Design notes on an antibody Fv against cytochrome c

Target, cytochrome c from Pseudomonadota: MRLKTHFCTTALIALSASLLACQEPAEPEAPVPGRWYTATQASSGEGLFQAHCASCHGDRAQGLAEDWRKTDADGNYPPPPLNGSAHAWHHPMAVLQRTIVNGGAPVSGVMPGFGETLSEAEVRAVIAYFQSLWADETYARWQEINAR

Starting Fv (heavy chain H:, light chain L:, each numbered sequentially): VH: DVQLQESGPSLVKPSQTLSLTCSVTGDSLRNLAVSWIRKFPGNRLEYMGYVLAKNYTYYNPSLKSRISITRDTSKNQYYLDLNSVTTEDTATYYCANGGLYYWGQGTLVTVSA VL: DIVLTQSPATLSVTPGNSVSLSCRASQSIGDLLHWYQQKSHESPRLLIKYASTLESGIPSRFRGRGRGTRFRLSINSVETEDFGMYFCQQRKLQPFTFGGGTKLEIK

Here is the predicted structure of the unmutated complex.
Amino acid sequence: MRLKTHFCTTALIALSASLLACQEPAEPEAPVPGRWYTATQASSGEGLFQAHCASCHGDRAQGLAEDWRKTDADGNYPPPPLNGSAHAWHHPMAVLQRTIVNGGAPVSGVMPGFGETLSEAEVRAVIAYFQSLWADETYARWQEINAR
Amino acid sequence: DVQLQESGPSLVKPSQTLSLTCSVTGDSLRNLAVSWIRKFPGNRLEYMGYVLAKNYTYYNPSLKSRISITRDTSKNQYYLDLNSVTTEDTATYYCANGGLYYWGQGTLVTVSA
Amino acid sequence: DIVLTQSPATLSVTPGNSVSLSCRASQSIGDLLHWYQQKSHESPRLLIKYASTLESGIPSRFRGRGRGTRFRLSINSVETEDFGMYFCQQRKLQPFTFGGGTKLEIK
Repeated sequence: MRLKTHFCTTALIALSASLLACQEPAEPEAPVPGRWYTATQASSGEGLFQAHCASCHGDRAQGLAEDWRKTDADGNYPPPPLNGSAHAWHHPMAVLQRTIVNGGAPVSGVMPGFGETLSEAEVRAVIAYFQSLWADETYARWQEINAR
Repeated sequence: DVQLQESGPSLVKPSQTLSLTCSVTGDSLRNLAVSWIRKFPGNRLEYMGYVLAKNYTYYNPSLKSRISITRDTSKNQYYLDLNSVTTEDTATYYCANGGLYYWGQGTLVTVSA
Repeated sequence: DIVLTQSPATLSVTPGNSVSLSCRASQSIGDLLHWYQQKSHESPRLLIKYASTLESGIPSRFRGRGRGTRFRLSINSVETEDFGMYFCQQRKLQPFTFGGGTKLEIK
């Protein structure tokens, strides 16, 4: 709902006037400057990331393996950083969303899919959170990739 | 909020398998990662590992191939199996959520002949 | 594995006085350090996350600071309910590791 919380400049007490579209619509929250997401999306995304992602990717998406480019003892690559220091910024939004929804299985990865756990809006919020950890330069490079 | 409760035998003989259950209740139980942590006599804490999904686990290398952490989503239960135990595995065992914000009360397991 | 060394092992204090506990990491962990309290016969309770962020419901007399390899937990005006064990935990790398603990006891 994109309604402003402010009423029209006329401070009328009449109940019928309050039912008309005289009120200014609430404006949606503005995105963080230079970003696609709002502060609320990033904040709610942090909570979702903590609940579903951080045990594998680290509380600040830093990855939990010393060298994410090396396989572990079982021959699997560890969950990579999502904080901009690895490859997440190489992928447009649609690819980021698809990977979270479907997991790694379609491409022989081991990450579980979250499509039955997280709504589309929640997936976007998770992405907003880990993109909020990206330096502005990294985000700007991503914007160019995403716009293609 | 999430509540966790450990259960299982309090005494296990050496060379046997220690098997514990974590029962989880509360909000937002879908795809909850559950961790196991143990506290030895003398207050040393050891992170043992977690399970997130049937085939998505992490195990502390110190436990090598002795450990298995599994889950049954239909029962909201998570299981720790530790094989070939010795007296050095005597500890209080805790389950916790993946972020380690919510912990069970812990269960003491003594490994003794 | 990242080793966390806590000191002192035991800290005796009279209620009303202030104390400070140390945790040193064997390598830089940024601010990825949590502090837990464990009272007798209880499970660990998260006090401070990310070195300095107070967990919801924790009294403001607790304060964490530090970055890199050196961290401190301070308790201003210790209350009788504060006695027990305090553990630091690093969350930079798996396996997560804990310090050996500091016992806070009545003097």

All structures and binding effects here are computed and would need confirming by experiment.

Design 1 was H:Leu52Ala + H:Tyr56Arg + L:Gln94Phe. In the starting Fv, the first reference, the leucine touched target Pro112, the tyrosine covered target Cys56, Val110 and Pro112, and the glutamine paired backbones with target Leu64. The mutations appeared to impair predicted binding severely. No reliable complex emerged, so blame could not be apportioned.

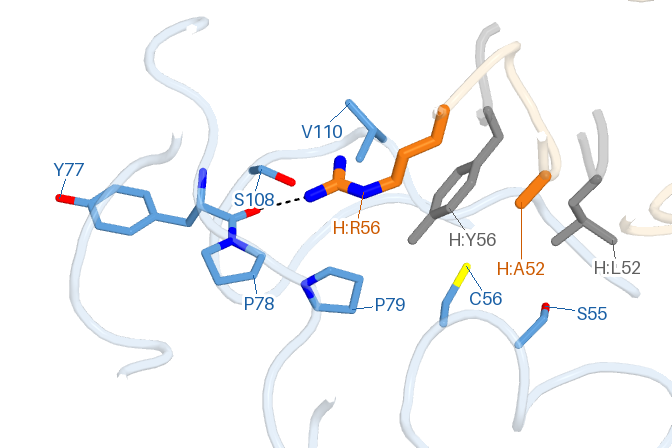
H:Tyr56Arg and H:Leu52Ala near target Ser55, Cys56 and Val110, with old side chains gray, new ones orange and target residues blue. In every panel, a dashed line is a polar contact in that particular model; the description keeps to bonds found in a majority of the models.

Design 2, H:Tyr101Thr + L:Asp31Phe + L:Leu32Met, replaced a contact with target Gln50, a salt bridge to target Arg60, and packing against target Arg60 and Gln62, respectively. The modelled binder now bound far less readily. Its placement was uncertain; losing the charge pair may have contributed.

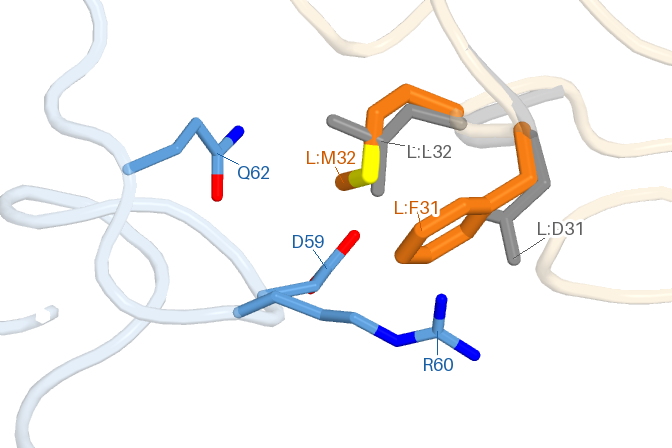
L:Leu32Met and L:Asp31Phe overlaid on the reference pose beside target Asp59, Arg60 and Gln62.

Design 3 was H:Asn31Gly + H:Gly98Arg + L:Asp31Phe. The asparagine had hydrogen-bonded to target Thr117, the glycine grazed target Ser55, and the aspartate paired with target Arg60. Predicted binding strength seemed much lower than for the reference. There was no dependable structure to interpret.

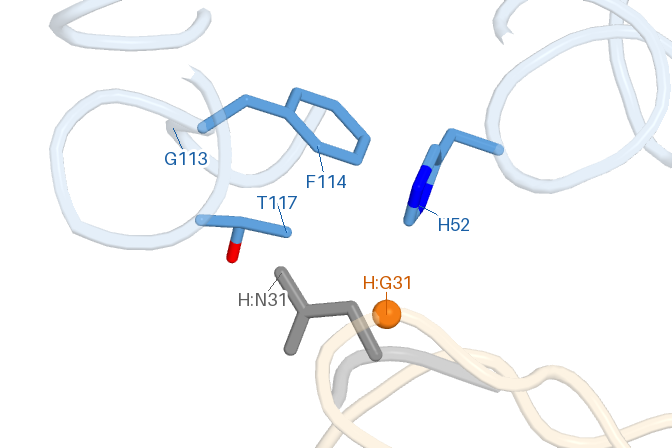
H:Asn31Gly overlaid on the reference pose near target His52 and Thr117.

Design 4, H:Asn31Glu + H:Tyr101Arg + L:Leu93Ser, changed residues touching target Thr117, Gln50 and the Leu64 to Glu66 loop, respectively. Binding, by prediction, would probably be badly compromised. The Fv found no convincing position, leaving the cause open.

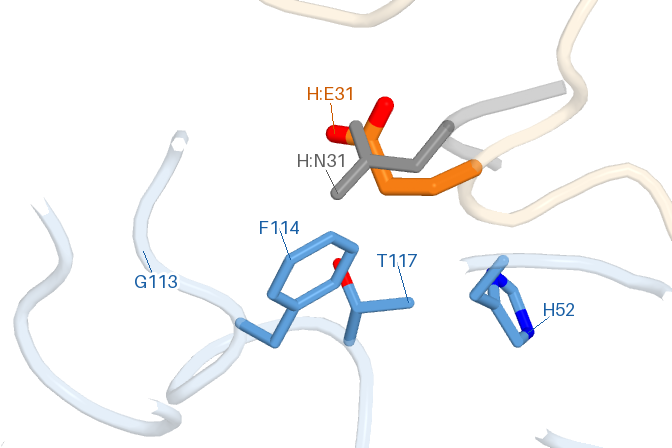
H:Asn31Glu near target His52, Phe114 and Thr117.

Design 5 was L:Gln94Ser, at the residue that lay against target Leu64 and bonded to its backbone. The model suggested that the binder might well bind much as before. Both contacts survived, plausibly because a backbone hydrogen bond needs no glutamine side chain. The mutation was not kept.

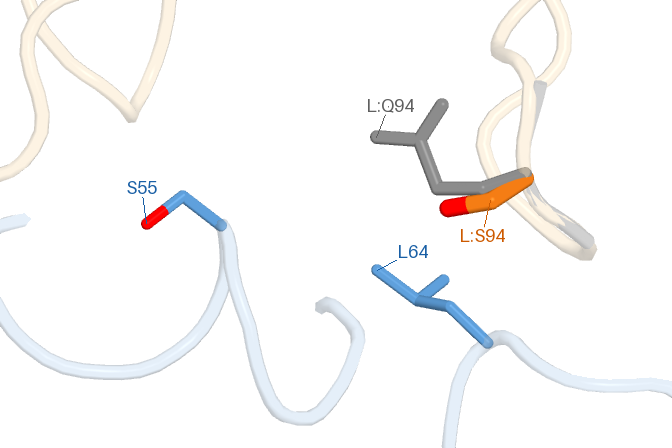
L:Gln94Ser beside target Ser55 and Leu64.

Design 6, L:Asp31Leu + L:Phe96Tyr, altered the charge partner of target Arg60 and a ring resting on target Leu64. The pair appeared to weaken predicted binding greatly. As with the earlier replacements of L:Asp31, no trustworthy complex formed, which hinted that the salt bridge mattered.

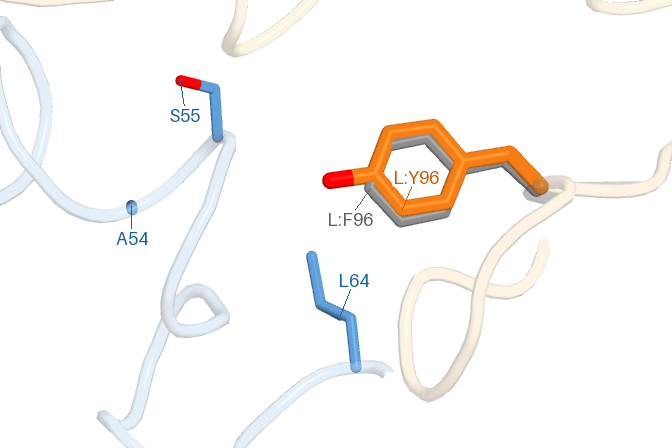
L:Phe96Tyr overlaid on the reference pose near target Ala54, Ser55 and Leu64.

Design 7 was H:Arg30His + L:Leu32His. The arginine had brushed target His52 and Thr117, while the leucine lay against target Arg60 and Gln62. The binder was now expected to bind less readily. The histidines kept these contacts, H:His30 also grazing target Glu116, so the contacts did not explain the decline.

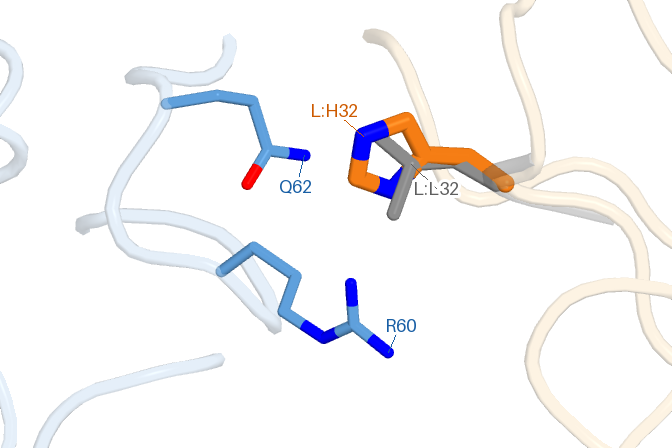
L:Leu32His beside target Arg60 and Gln62.

Design 8, H:Leu32Pro + H:Gly99Pro, changed residues in CDR-H1 and CDR-H3 that had no lasting target contact. Computed binding strength seemed higher than for the reference. H:Pro99 only grazed target Gln50, but H:Tyr101 gained a hydrogen bond to that residue, and H:Arg30 bonded to the target Thr117 backbone and formed a salt bridge with target Glu122. Proline restricts the backbone, so either mutation may have steadied its neighbours. This became the reference.

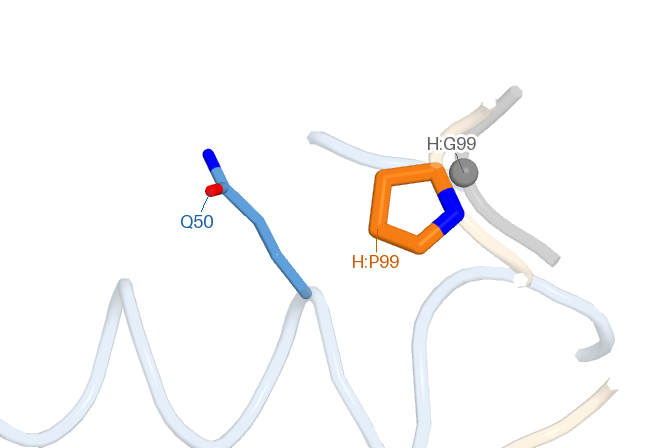
H:Gly99Pro beside target Gln50.

Design 9 was H:Arg30Ser + H:Ala33Asn + L:Tyr50Phe. The arginine had held target Thr117 and Glu122, the alanine skimmed target Ser55, and the tyrosine bonded to target Gln50 while covering target Asp59 and Arg60. Predicted binding would probably be about unchanged. The arginine's contacts and the hydrogen bonds to target Gln50 disappeared, perhaps offset by a new one from H:Asn33 to target Ser55. The reference stayed.

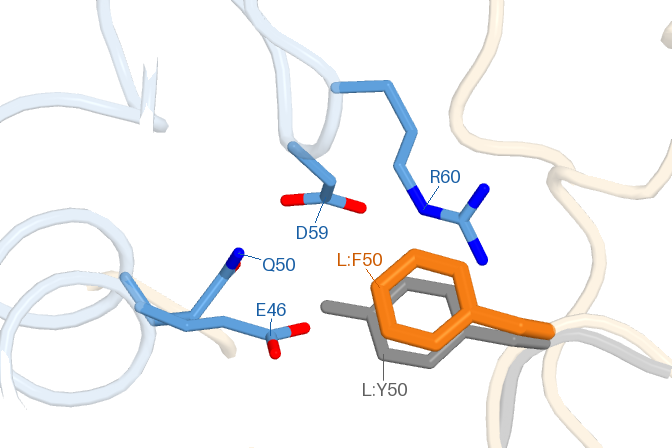
L:Tyr50Phe among target Glu46, Gln50, Asp59 and Arg60.

Design 10, L:Leu32Phe, enlarged a CDR-L1 residue touching target Gln62. With it, the modelled binder might well bind less avidly. The ring reached target Arg60 and H:Pro99 settled against target Gln50, but H:Tyr101 and L:Tyr50 lost their hydrogen bonds to that glutamine. The extra bulk possibly displaced them.

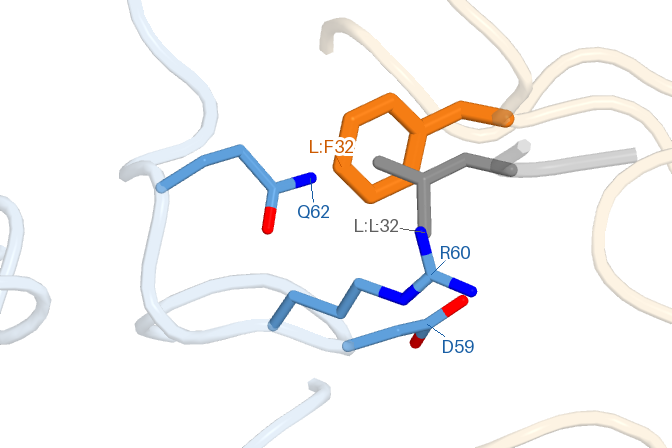
L:Leu32Phe beside target Asp59, Arg60 and Gln62.

Design 11, L:Leu32Tyr + L:Gln94Met, changed residues lying against target Gln62 and Leu64. The mutations appeared to impair predicted binding. Methionine preserved the target Leu64 contacts, and H:Leu29 gained a backbone hydrogen bond to target His52, but H:Arg30 lost its packing against target Thr117. The bonds to target Gln50 vanished again, suggesting the same trouble with a ring at L:32.

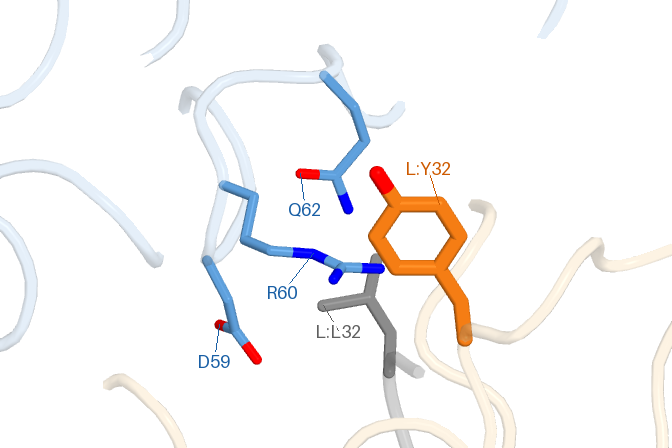
L:Leu32Tyr beside target Asp59, Arg60 and Gln62.

Design 12 was H:Tyr50Leu + L:Leu93Ala. The tyrosine had covered target Ser55 and Cys56, and the leucine target Leu64 and Ala65. The modelled binder now bound less readily. H:Leu50 missed target Cys56, L:Ala93 scarcely reached target Leu64, and H:Arg30 no longer rested on target Thr117. Lost packing probably outweighed a new bond from L:Tyr50 to target Asp59.

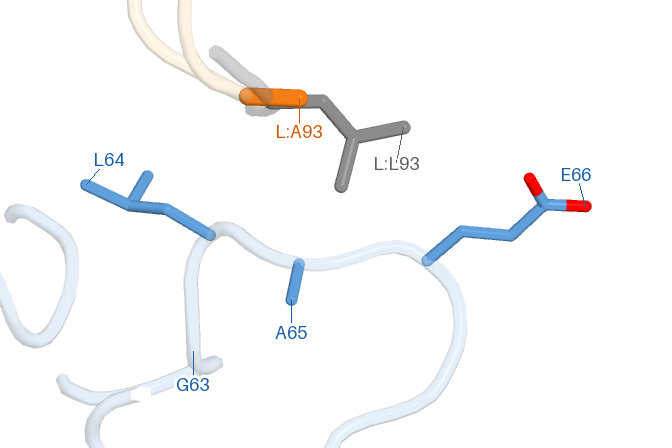
L:Leu93Ala along target Leu64, Ala65 and Glu66.

Design 13, L:Tyr50Trp, replaced the CDR-L2 ring that bonded to target Gln50 and covered target Asp59 and Arg60. Predicted affinity seemed higher than for the reference. Tryptophan spanned all three plus target Glu46 and hydrogen-bonded to the aspartate, although H:Tyr101 lost its bond to target Gln50. The broad indole, with an NH to offer a carboxylate, likely suited this patch. It was carried forward.

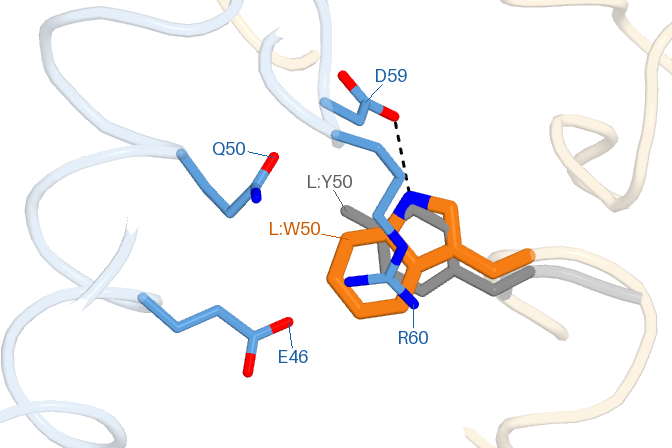
L:Tyr50Trp among target Glu46, Gln50, Asp59 and Arg60.

Design 14 was H:Tyr56Asp, at a CDR-H2 ring lying across target Cys56, Val110, Met111 and Pro112. Binding would probably be compromised, according to the prediction. Aspartate reached only the proline, and L:Leu93 lost contact with target Ala65. A short, charged side chain presumably matched the nonpolar patch poorly.

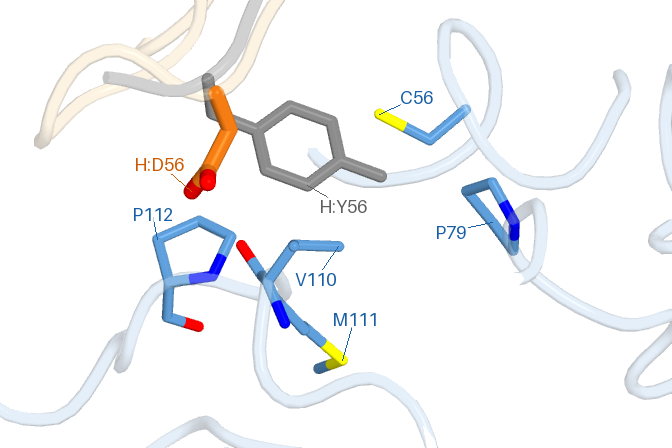
H:Tyr56Asp near target Cys56, Val110, Met111 and Pro112.

Design 15 was H:Leu52Ala + L:Arg91Ala + L:Leu93Gln. H:Leu52 had touched target Pro112 and Phe114, L:Arg91 formed a salt bridge with target Asp59 and a backbone hydrogen bond to target Gln62, and L:Leu93 lay along target Leu64 to Glu66. The model indicated that this binder might well bind more avidly. H:Ala52 merely brushed target Ser55, L:Ala91 kept only the backbone bond, and L:Gln93 touched target Glu66. Elsewhere, H:Leu29 met target Ala51 and bonded through its backbone to target His52, while H:Ala33 paired backbones with target Ala51. Smaller side chains may have let CDR-H1 settle closer, even as L:Trp50 released target Gln50 and L:Lys92 lost its bond to target Gln62. All three mutations entered the reference.

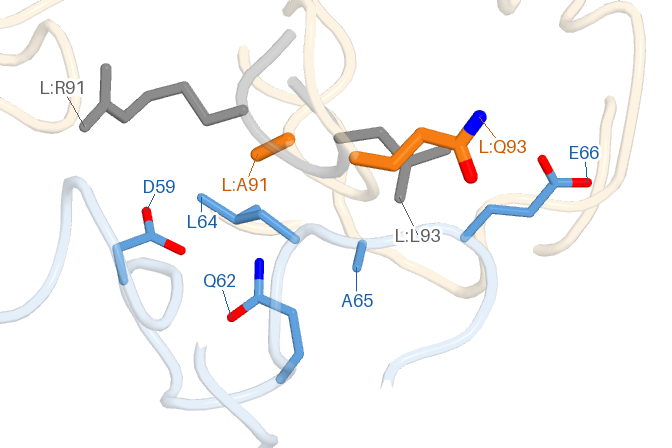
L:Arg91Ala and L:Leu93Gln near target Asp59, Gln62 and Glu66.

Design 16, H:Tyr50Leu + L:Leu32Ile, changed the ring over target Ser55 and Cys56 and the leucine against target Gln62. The pair appeared to impair computed binding sharply. Isoleucine kept its contact, but H:Leu50 again missed target Cys56, while H:Tyr56 lost target Val110 and H:Pro99 lost target Ala54. The ring may have supported the surrounding packing, though isoleucine's share was unknown.

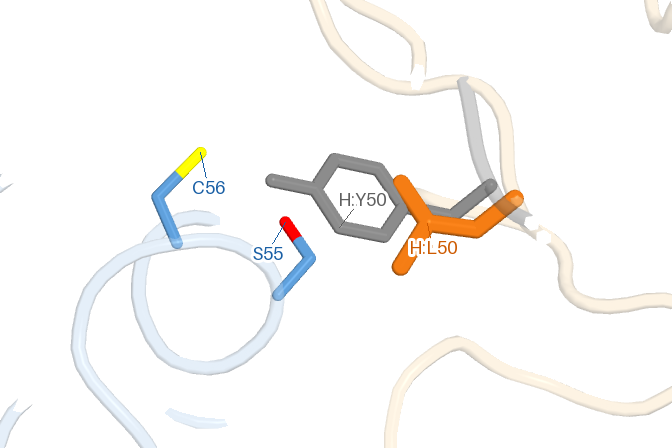
H:Tyr50Leu beside target Ser55 and Cys56.

Design 17 was H:Tyr50Phe + H:Tyr101Leu + L:Leu32Gly. H:Tyr50 had covered target Ser55 and Cys56, H:Tyr101 touched target Gln50 and hydrogen-bonded to target Asp59, and L:Leu32 met target Gln62. The binder was now predicted to bind far less readily. Phenylalanine retained its packing, but glycine made no stable contact, and L:Trp50 reached target Gln62 instead. Neither H:Leu101 nor L:His34 bonded to target Asp59, and stripping partners from that carboxylate was plausibly costly.

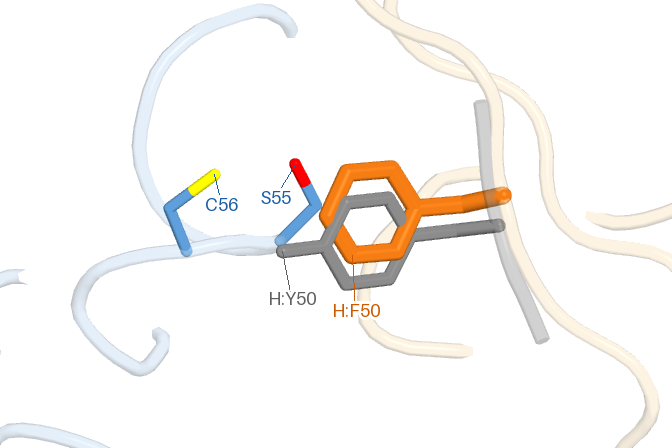
H:Tyr50Phe beside target Ser55 and Cys56.

The best overall was design 15, predicted to bind far better than the start. It carried H:Leu32Pro + H:Leu52Ala + H:Gly99Pro + L:Tyr50Trp + L:Arg91Ala + L:Leu93Gln.

Final sequence: VH: DVQLQESGPSLVKPSQTLSLTCSVTGDSLRNPAVSWIRKFPGNRLEYMGYVAAKNYTYYNPSLKSRISITRDTSKNQYYLDLNSVTTEDTATYYCANGPLYYWGQGTLVTVSA VL: DIVLTQSPATLSVTPGNSVSLSCRASQSIGDLLHWYQQKSHESPRLLIKWASTLESGIPSRFRGRGRGTRFRLSINSVETEDFGMYFCQQAKQQPFTFGGGTKLEIK

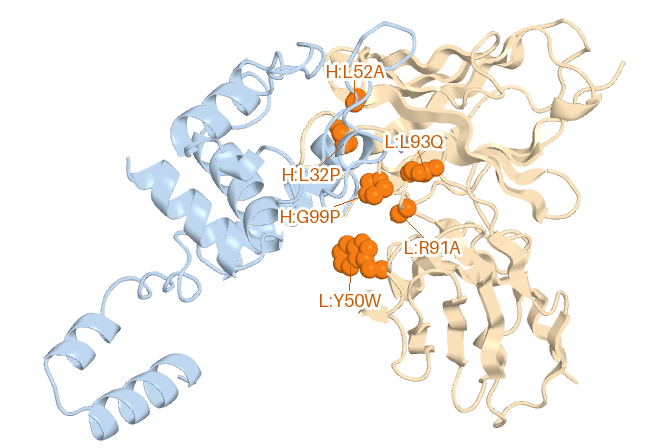
The final complex, with the target pale blue, the binder pale orange and side chains that differ from the start as orange spheres.

The predictions favored surrounding target Asp59 with hydrogen-bond donors, namely L:Trp50, H:Tyr101 and L:His34, whereas its salt bridge to L:Arg91 was dispensable in combination. They also favored aromatic rings at H:50 and H:56 over target Ser55, Cys56, Val110 and Pro112, leucine at L:32 against target Gln62, and probably an acid at L:31 facing target Arg60. Target Leu64 was held by L:Phe96 and by L:94, where serine served as well as glutamine. Prolines at H:32 and H:99 helped as a pair, and alanines at H:52 and L:91 helped together with L:Gln93, both sets accompanying new CDR-H1 contacts. The clearest things to avoid were a ring at L:32 and aspartate at H:56. Leucine at H:50 and replacements of L:Asp31, H:Asn31 or H:Tyr101 were also disfavored, although these were only tried alongside other mutations.